The target is a DUF4916 domain-containing protein from Paenibacillus.

Target sequence: MAPWIEAQMWDQVQSLVPIVCTDVLLVELDEEDNLLRIGLIWRATPHQGNKWCTVGGRLYYGETIGSGIRRQLSETLGERLTVTSPVHDGQPLYVAQYAPSAAPVSGFDAVDPRKHAIGLTYAVQVAGEIEPRNEALAFEWFKPERLPPAEEIGFDQQYVLNRCLKLL

Starting binder sequence: SDEERARAAELEERADAMVYMLNRLADEADDESDLDNIETKLRQARELMAQLGEIGNAEKIAELQRAVQRLQERMHRIEREAELQR

The two are predicted to dock like this:
């Protein structure tokens, strides 16, 4: 298991280097592999209250992308959930760049005021029971044509989600 | 105890989130493809109400029950419309 980083040390690390995160976009497909829904969590965000976000978080030192995806799903949605689609360490669906400030910077997709993050977004199908826990206060499926309004989406992920939907 | 206070606060926050979710679904669900998700949320809401009952939070139970009732009414409307389409 990856080591926990003490809070003061973590603050230093995330102020000095870009942080790699795995973002897990849960998807539900019909029998013809058409996208029916995406899954988001309702969670607290820095200074913005509760918002809809992807499942995700930082990748630990020494952790593969596949292990990170499975860990994030288990920690956030419970241990009765299994991944049913291929999960591999290869090409993500989308690579999102999160700026640590709201200042306009060419090439950034989104904002995380805590850090400069590189989000590797993977679309994942699951089976079993979804049991929101830890940072997830709730979980919901959304039809692609009825995503939450942008003001309810955390970290300005609306751009990332729209890009992912075009690629699915 | 501090642990009991923390759990009660967590359950209250989860109850608030569930009320929001149930009301959103009651407003937005519109056909048979929504029924499985509705049933899942109703089951989760009942489980949460049981946990709130263990700590005696009758006010949050009543809030959840009202939201559950709204969603059940929407679910029954969807079911009736689906029967008429057959």
């Amino acid at each position: 298991m990856a080591p926990w980083i003490e809070a003061q040390m973590w603050d230093q690390v995330q102020s000095l280097v870009p942080i790699v995160c795995t973002d897990v976009l849960l998807v539900e497909l019909d029998e013809e592999d058409n996208l029916l829904r995406i899954g988001l969590i309702w969670r607290a965000t820095p200074h913005q209250g509760n918002k809809w976000c992807t499942v995700g978080g930082r990748l630990y030192y020494g952790e593969t992308i596949g292990s990170g995806i499975r860990r994030q799903l288990s920690e956030t949605l419970g241990e009765r959930l299994t991944v049913t689609s291929p999960v591999h360490d290869g090409q993500p669906l989308y690579v999102a760049q999160y700026a640590p400030s709201a200042a306009p910077v060419s090439g950034f997709d989104a904002v995380d005021p805590r850090k400069h993050a590189i989000g590797l977004t993977y679309a994942v199908q699951v089976a079993g029971e979804i049991e929101p826990r830890n940072e997830a206060l709730a979980f919901e499926w959304f039809k692609p044509e009825r995503l939450p309004p942008a003001e309810e989406i955390g970290f300005d992920q609306q751009y990332v989600l729209n890009r992912c939907l075009k690629l699915l | 105890s501090d642990e009991e206070r923390a759990r009660a606060a967590e359950l209250e926050e989860r109850a608030d989130a569930m009320v929001y979710m149930l009301n959103r679904l009651a407003d937005e669900a519109d056909d048979e493809s929504d029924l499985d998700n509705i049933e899942t949320k109703l089951r989760q809401a009942r489980e949460l109400m049981a946990q709130l009952g263990e700590i005696g939070n009758a006010e949050k139970i009543a809030e959840l029950q009202r939201a559950v009732q709204r969603l059940q009414e929407r679910m029954h409307r969807i079911e009736r419309e689906a029967e008429l389409q057959r």

Nothing here was measured in a lab: every structure and every outcome is a computed prediction.

## Design 1: Glu13Gln

The thing to know about Glu13Gln is that it leaves the predicted interaction with the target about where it was. Glu13, on the binder's first helix, rests against the target's Leu137, and glutamine does the same. The two side chains are nearly the same shape, and this contact seems to have little use for the charge. The starting binder remains the incumbent, the best design so far.

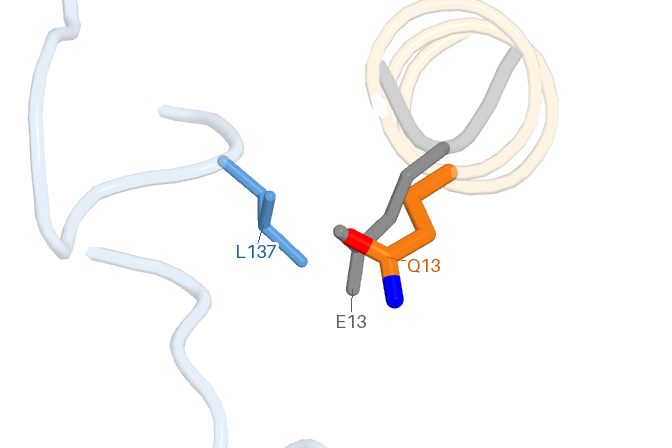
Glu13Gln beside the target's Leu137, with the old side chain in gray, the new one in orange and target residues in blue. Throughout, dashed lines are the polar contacts of just the one model drawn; the text counts only contacts that most of the models share.

## Design 2: Glu28Leu

With Glu28Leu, the binder is predicted to perform like the incumbent. The binder's Glu28, also on the first helix, hydrogen bonds to the target's Arg146 through its backbone, which leucine can do equally well. Nearby, the binder's Asp34 gains a salt bridge to Arg146, while its Ser33 loses a hydrogen bond to the target's Arg37. The substitution is not kept.

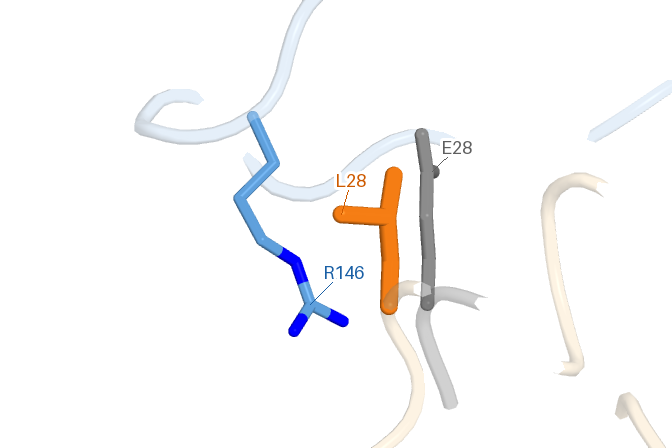
The binder's Glu28Leu substitution next to the target's Arg146.

## Design 3: Met21Val/Asp30Glu

In the prediction, Met21Val/Asp30Glu appears to boost binding. On the first helix, Met21 touches the target's Trp52 and Ala138, and the smaller valine keeps only Trp52. In the loop that follows, Asp30 pairs with the target's Lys143. Glutamate, one carbon longer, keeps that salt bridge and also lies against the target's Arg146, forming another.

The extra reach is a tempting explanation, but neither substitution is tested alone. Both go into the new incumbent.

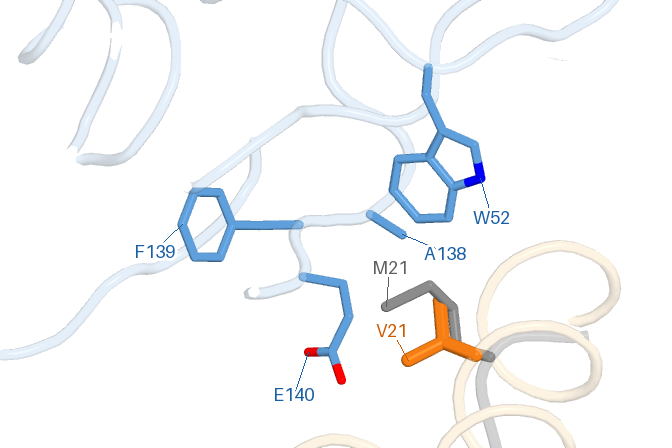
Met21Val with the target's Trp52, Ala138, Phe139 and Glu140.

## Design 4: Leu25Arg

The predicted consequence of Leu25Arg is greatly strengthened binding. Leu25, on the first helix, only grazes the target's Glu140. Arginine lays its long side chain against that glutamate and forms a salt bridge, so a positive charge probably suits this acidic neighbor better than a purely greasy group does.

The binder's loop contacts shift too. Ser33, Asp34 and Asp36 gain links to the target's Lys143, Arg146 and Arg37, respectively, while the binder's Glu30 loses its salt bridges and its Asn37 lets go of Glu140. This design becomes the incumbent.

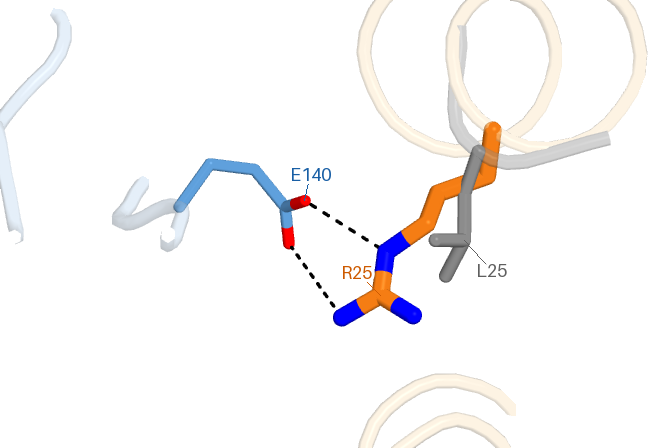
Leu25Arg beside the target's Glu140.

## Design 5: Lys41Gln

What Lys41Gln does to predicted binding, relative to the incumbent, is reduce it sharply. From the binder's second helix, Lys41 hydrogen bonds to the backbone of the target's Phe139 and forms a salt bridge with Glu140. Glutamine, shorter and neutral, manages only a hydrogen bond to Glu140. Some loop contacts return elsewhere, but the likely lesson is that this stretch of target strand favors a long, positively charged partner. Lys41 stays.

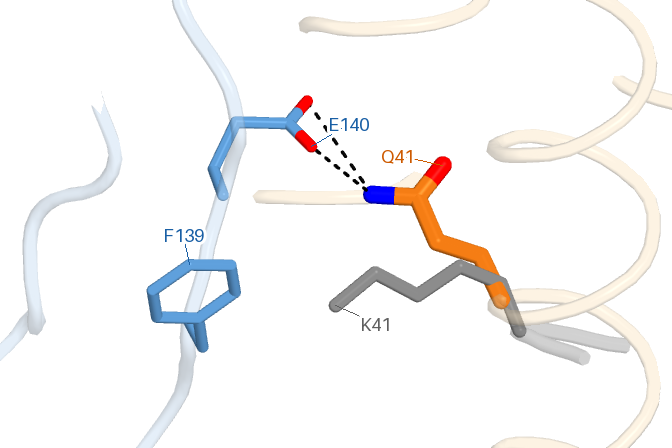
Lys41Gln with the target's Phe139 and Glu140.

## Design 6: Arg14Met/Tyr20Asp/Ser33Gln

With Arg14Met/Tyr20Asp/Ser33Gln, the modelled complex seems far more loosely bound. The binder cannot be placed reliably, so we can only consider what it gives up.

On the first helix, Arg14 hydrogen bonds to the target's backbone at Pro132, Asn134 and Ala136, which methionine's side chain cannot do. Tyr20 sits against the target's Trp42 and Trp52 and hydrogen bonds to Glu152; aspartate has no ring and would bring a like charge. In the loop, Ser33 links to the target's Arg37 and Lys143. Any of these substitutions could be responsible, and none is kept.

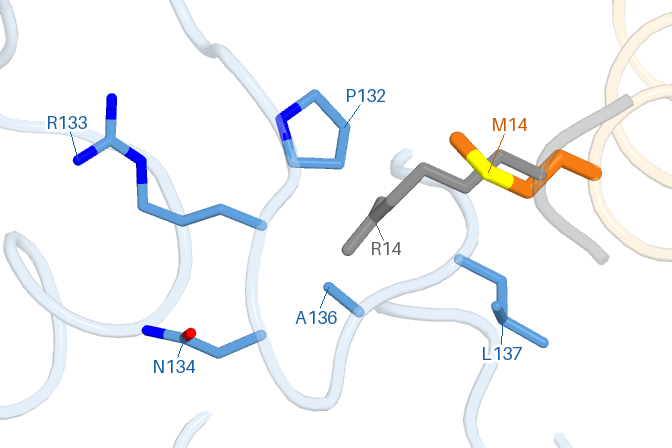
Arg14Met with the target's loop from Pro132 to Leu137.

## Design 7: Glu13Gln

Tried on the current incumbent, Glu13Gln leaves the predicted interaction with the target essentially alone. Glutamine now only brushes the target's Leu137, where glutamate sits more snugly, yet the looser contact has no apparent cost. Position 13 again seems indifferent to the choice of acid or amide, and the incumbent stands.

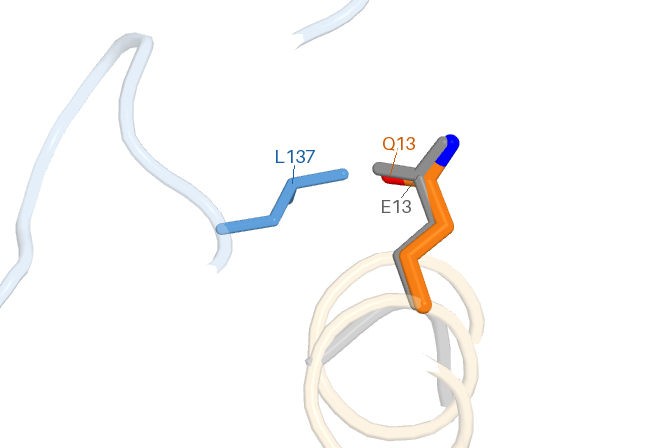
Glu13Gln next to the target's Leu137.

## Design 8: Gln44Leu

The Gln44Leu binder is predicted to underperform the incumbent by a wide margin. Gln44, on the second helix, hydrogen bonds to the target's Glu129 and to the backbone of Ile130. Leucine can make neither bond and has only glancing contact with the target's Ile130 and Pro132. The binder's Arg14, Ser33 and Asp34 also each lose a polar link. This site appears to need a hydrogen bonding partner, so Gln44 stays.

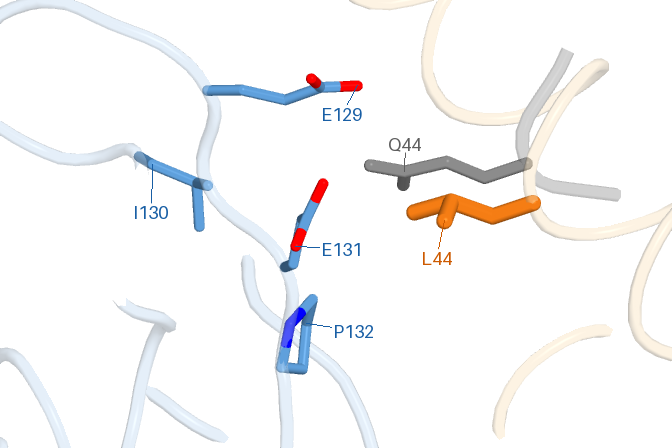
Gln44Leu with the target's Glu129, Ile130, Glu131 and Pro132.

## Design 9: Glu10Asp/Glu13Gln/Ile78Val

Glu10Asp/Glu13Gln/Ile78Val appears to improve computed binding. Neither position 10 on the first helix nor position 78 on the third has a lasting contact with the target, before or after. Position 13 still rests on the target's Leu137, and Glu13Gln alone has twice been neutral.

Elsewhere, the binder's Asp31 gains a salt bridge to the target's Lys143, and Arg14 loses its bond to the target's Pro132. The contacts offer no clear explanation for the gain. All three substitutions pass into the new incumbent.

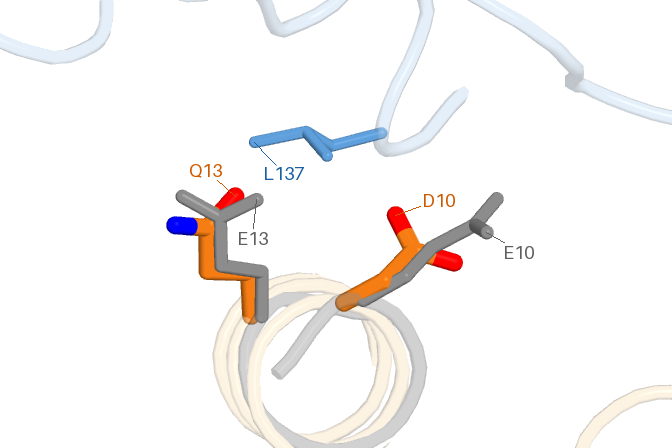
Glu13Gln and Glu10Asp, shown with the target's Leu137.

## Design 10: Ala17Val

The expected consequence of Ala17Val is much weaker binding. Ala17, on the first helix, sits against the target's Leu137. Valine keeps that contact and adds the target's Trp42, but its neighbors pay: the binder's Arg14 comes off Leu137, and both Tyr20 and Val21 come off the target's Trp52.

The branched side chain probably acts as a wedge, holding the helix away from the surface. A new hydrophobic contact is a poor trade if it unseats those around it. Ala17 stays.

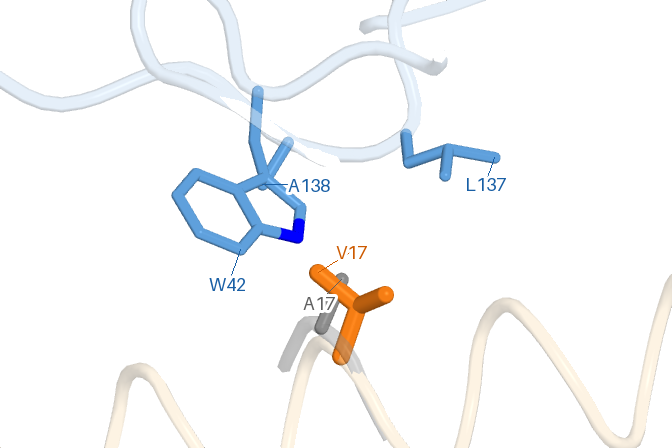
Ala17Val among the target's Trp42, Leu137 and Ala138.

## Design 11: Arg25Ala

Relative to the incumbent, Arg25Ala reduces predicted binding. Alanine hardly reaches the target's Glu140, so the salt bridge and most of the packing disappear. In the binder's loop, Asp31 and Ser33 lose contacts, while Glu30 and Asn37 regain some. Both leucine and alanine have now fared worse than arginine here, which supports the idea that the charge pair matters. Arg25 is retained.

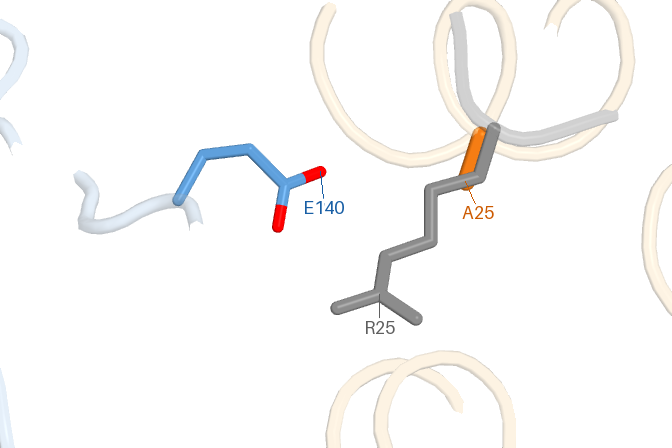
Arg25Ala beside the target's Glu140.

## Design 12: Asn37Glu

With Asn37Glu, the predicted complex seems more loosely bound. The binder's Asn37, in the loop before the second helix, lightly touches the target's Glu28 and Trp141. Glutamate instead puts a negative charge close to the target's Glu140, and the binder's Asp31 and Ser33 lose their links to the target. Repulsion in an already acidic spot is the likely cause, and the substitution is dropped.

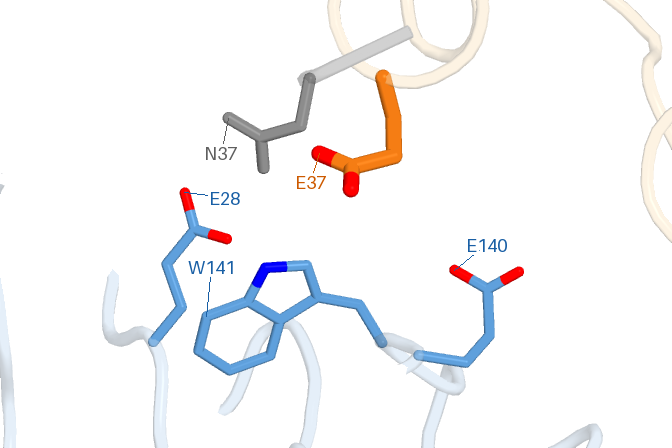
The binder's Asn37Glu substitution with the target's Glu28, Glu140 and Trp141.

## Design 13: Arg25Leu/Asp36Arg/Lys41Gln

The thing to know about Arg25Leu/Asp36Arg/Lys41Gln is that it greatly weakens the predicted interaction. Leu25 still touches the target's Glu140 but cannot form a salt bridge. In the binder's loop, Asp36Arg exchanges a salt bridge with the target's Arg37 for one with the target's Glu28. Gln41 keeps lysine's bond to the backbone of the target's Phe139 and adds one to Glu140.

Despite those hydrogen bonds, two positive charges near Glu140 are gone. Leu25 and Gln41 have each fared badly before, so we learn little about Asp36Arg itself. The incumbent is unchanged.

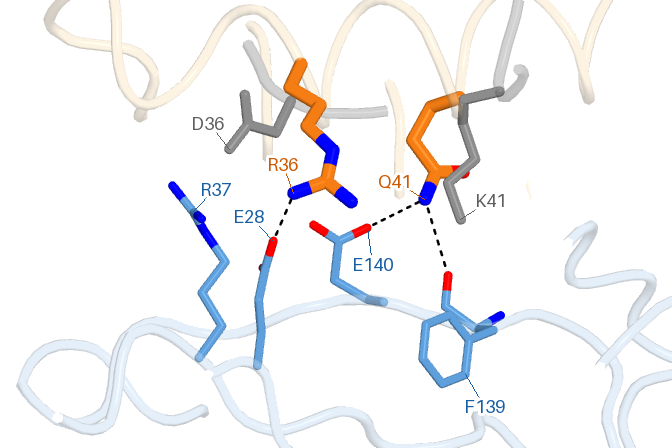
Lys41Gln and Asp36Arg with the target's Glu28, Arg37, Phe139 and Glu140.

## Design 14: Arg24Met

The Arg24Met binder is expected to perform much like the incumbent. Arg24, on the first helix, lies against the target's Phe142. Methionine keeps that contact and also touches the target's Glu140. A long, flexible side chain seems to be enough here, with or without a charge. With no gain, Arg24 stays.

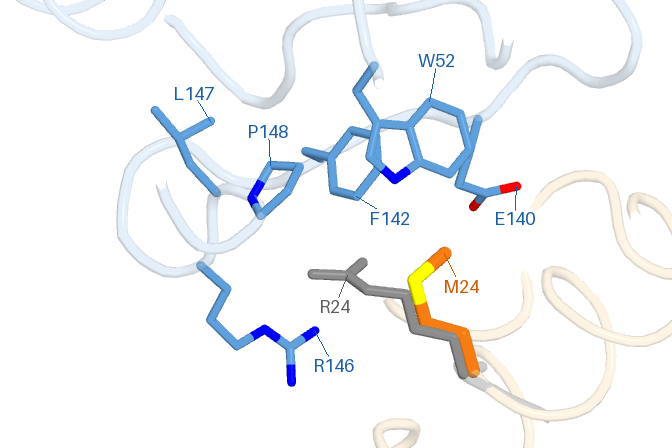
Arg24Met with the target's Trp52, Glu140, Phe142 and nearby loop residues.

## Design 15: Asn37His

Asn37His appears to boost modelled binding. Where the binder's asparagine only skims the target's Glu28 and Trp141, histidine hydrogen bonds to the first and packs against the second. The binder's Arg14 also recovers its bond to the backbone of the target's Pro132. Histidine's ring offers both a hydrogen bond donor and a flat face, which plausibly suits a site that combines an acid with a tryptophan. This is the new incumbent.

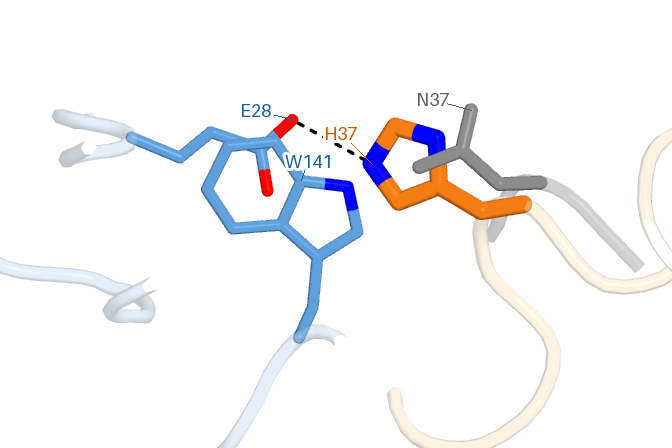
The binder's Asn37His substitution with the target's Glu28 and Trp141.

## Design 16: His37Gln

The computed consequence of His37Gln is weakened binding. Glutamine hydrogen bonds to both the target's Glu28 and Trp141, but gives up the packing against the tryptophan. The binder's Asp36 also ends up near the like charge of the target's Glu28, and Asp31 loses its salt bridge, although Lys41 regains one. With asparagine, glutamate and glutamine all behind histidine, the ring looks like the useful feature. His37 stays.

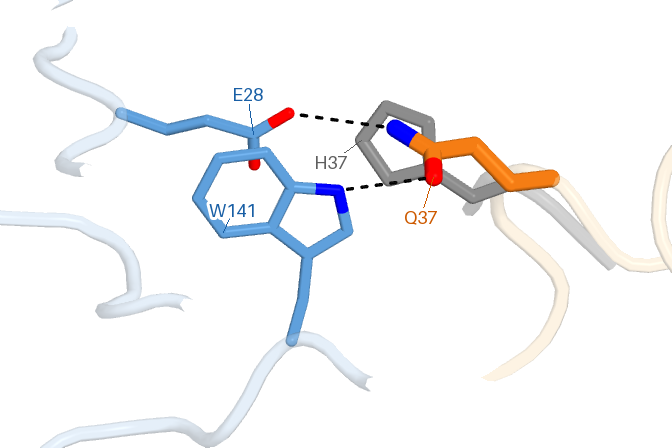
The binder's His37Gln substitution with the target's Glu28 and Trp141.

## Design 17: Arg14Pro/Asp34Gln/Gln44Ala

What Arg14Pro/Asp34Gln/Gln44Ala does to predicted binding is cut it severely, leaving no trustworthy picture of the complex. Proline cannot reproduce Arg14's hydrogen bonds to the target's loop and may distort the first helix. Gln34 lacks the charge that pairs Asp34 with the target's Lys143 and Arg146. Ala44 cannot supply Gln44's bond to the backbone of the target's Ile130. The blame cannot be divided among them, and all are discarded.

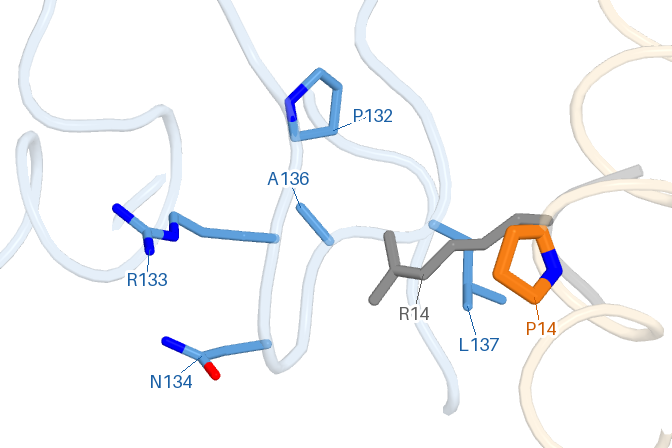
Arg14Pro with the target's Pro132, Arg133, Asn134, Ala136 and Leu137.

## What the predictions favor

The best design overall is design 15, which carries Glu10Asp/Glu13Gln/Met21Val/Leu25Arg/Asp30Glu/Asn37His/Ile78Val. It has a confidently modelled interface and is predicted to bind far better than the starting binder.

Final binder sequence: SDEERARAADLEQRADAMVYVLNRRADEAEDESDLDHIETKLRQARELMAQLGEIGNAEKIAELQRAVQRLQERMHRVEREAELQR

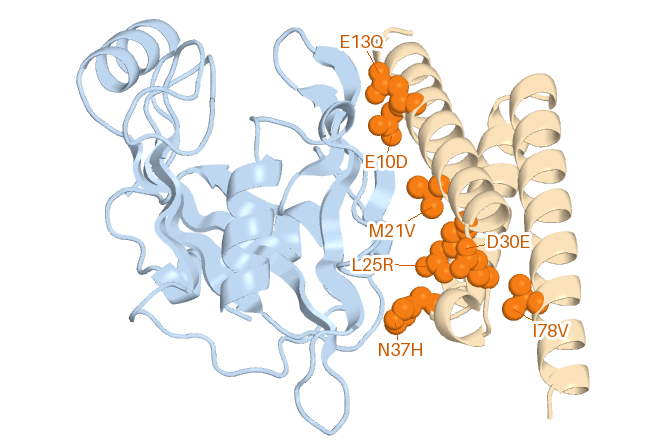
The final complex, with the target in pale blue, the binder in pale orange and the side chains that differ from the start as orange spheres.

The predictions most clearly favor positive charge near the target's Glu140, supplied by the binder's Arg25 and Lys41, with the lysine also bonding to the target's backbone. They favor a small residue at binder position 17, a hydrogen bonding side chain such as glutamine at 44, and histidine at 37 to meet the target's Glu28 and Trp141.

Other binder residues look worth keeping, though none was changed alone: Arg14 for the target's loop backbone, Tyr20 for its Trp42 and Trp52, and Ser33 with the acidic Asp31, Asp34 and Asp36 for its Arg37, Lys143 and Arg146. Binder positions 13, 24 and 28 tolerate the substitutions tried.

The things to avoid on the binder are extra bulk at 17, negative charge at 37, a greasy side chain at 44, and uncharged replacements at 25 or 41.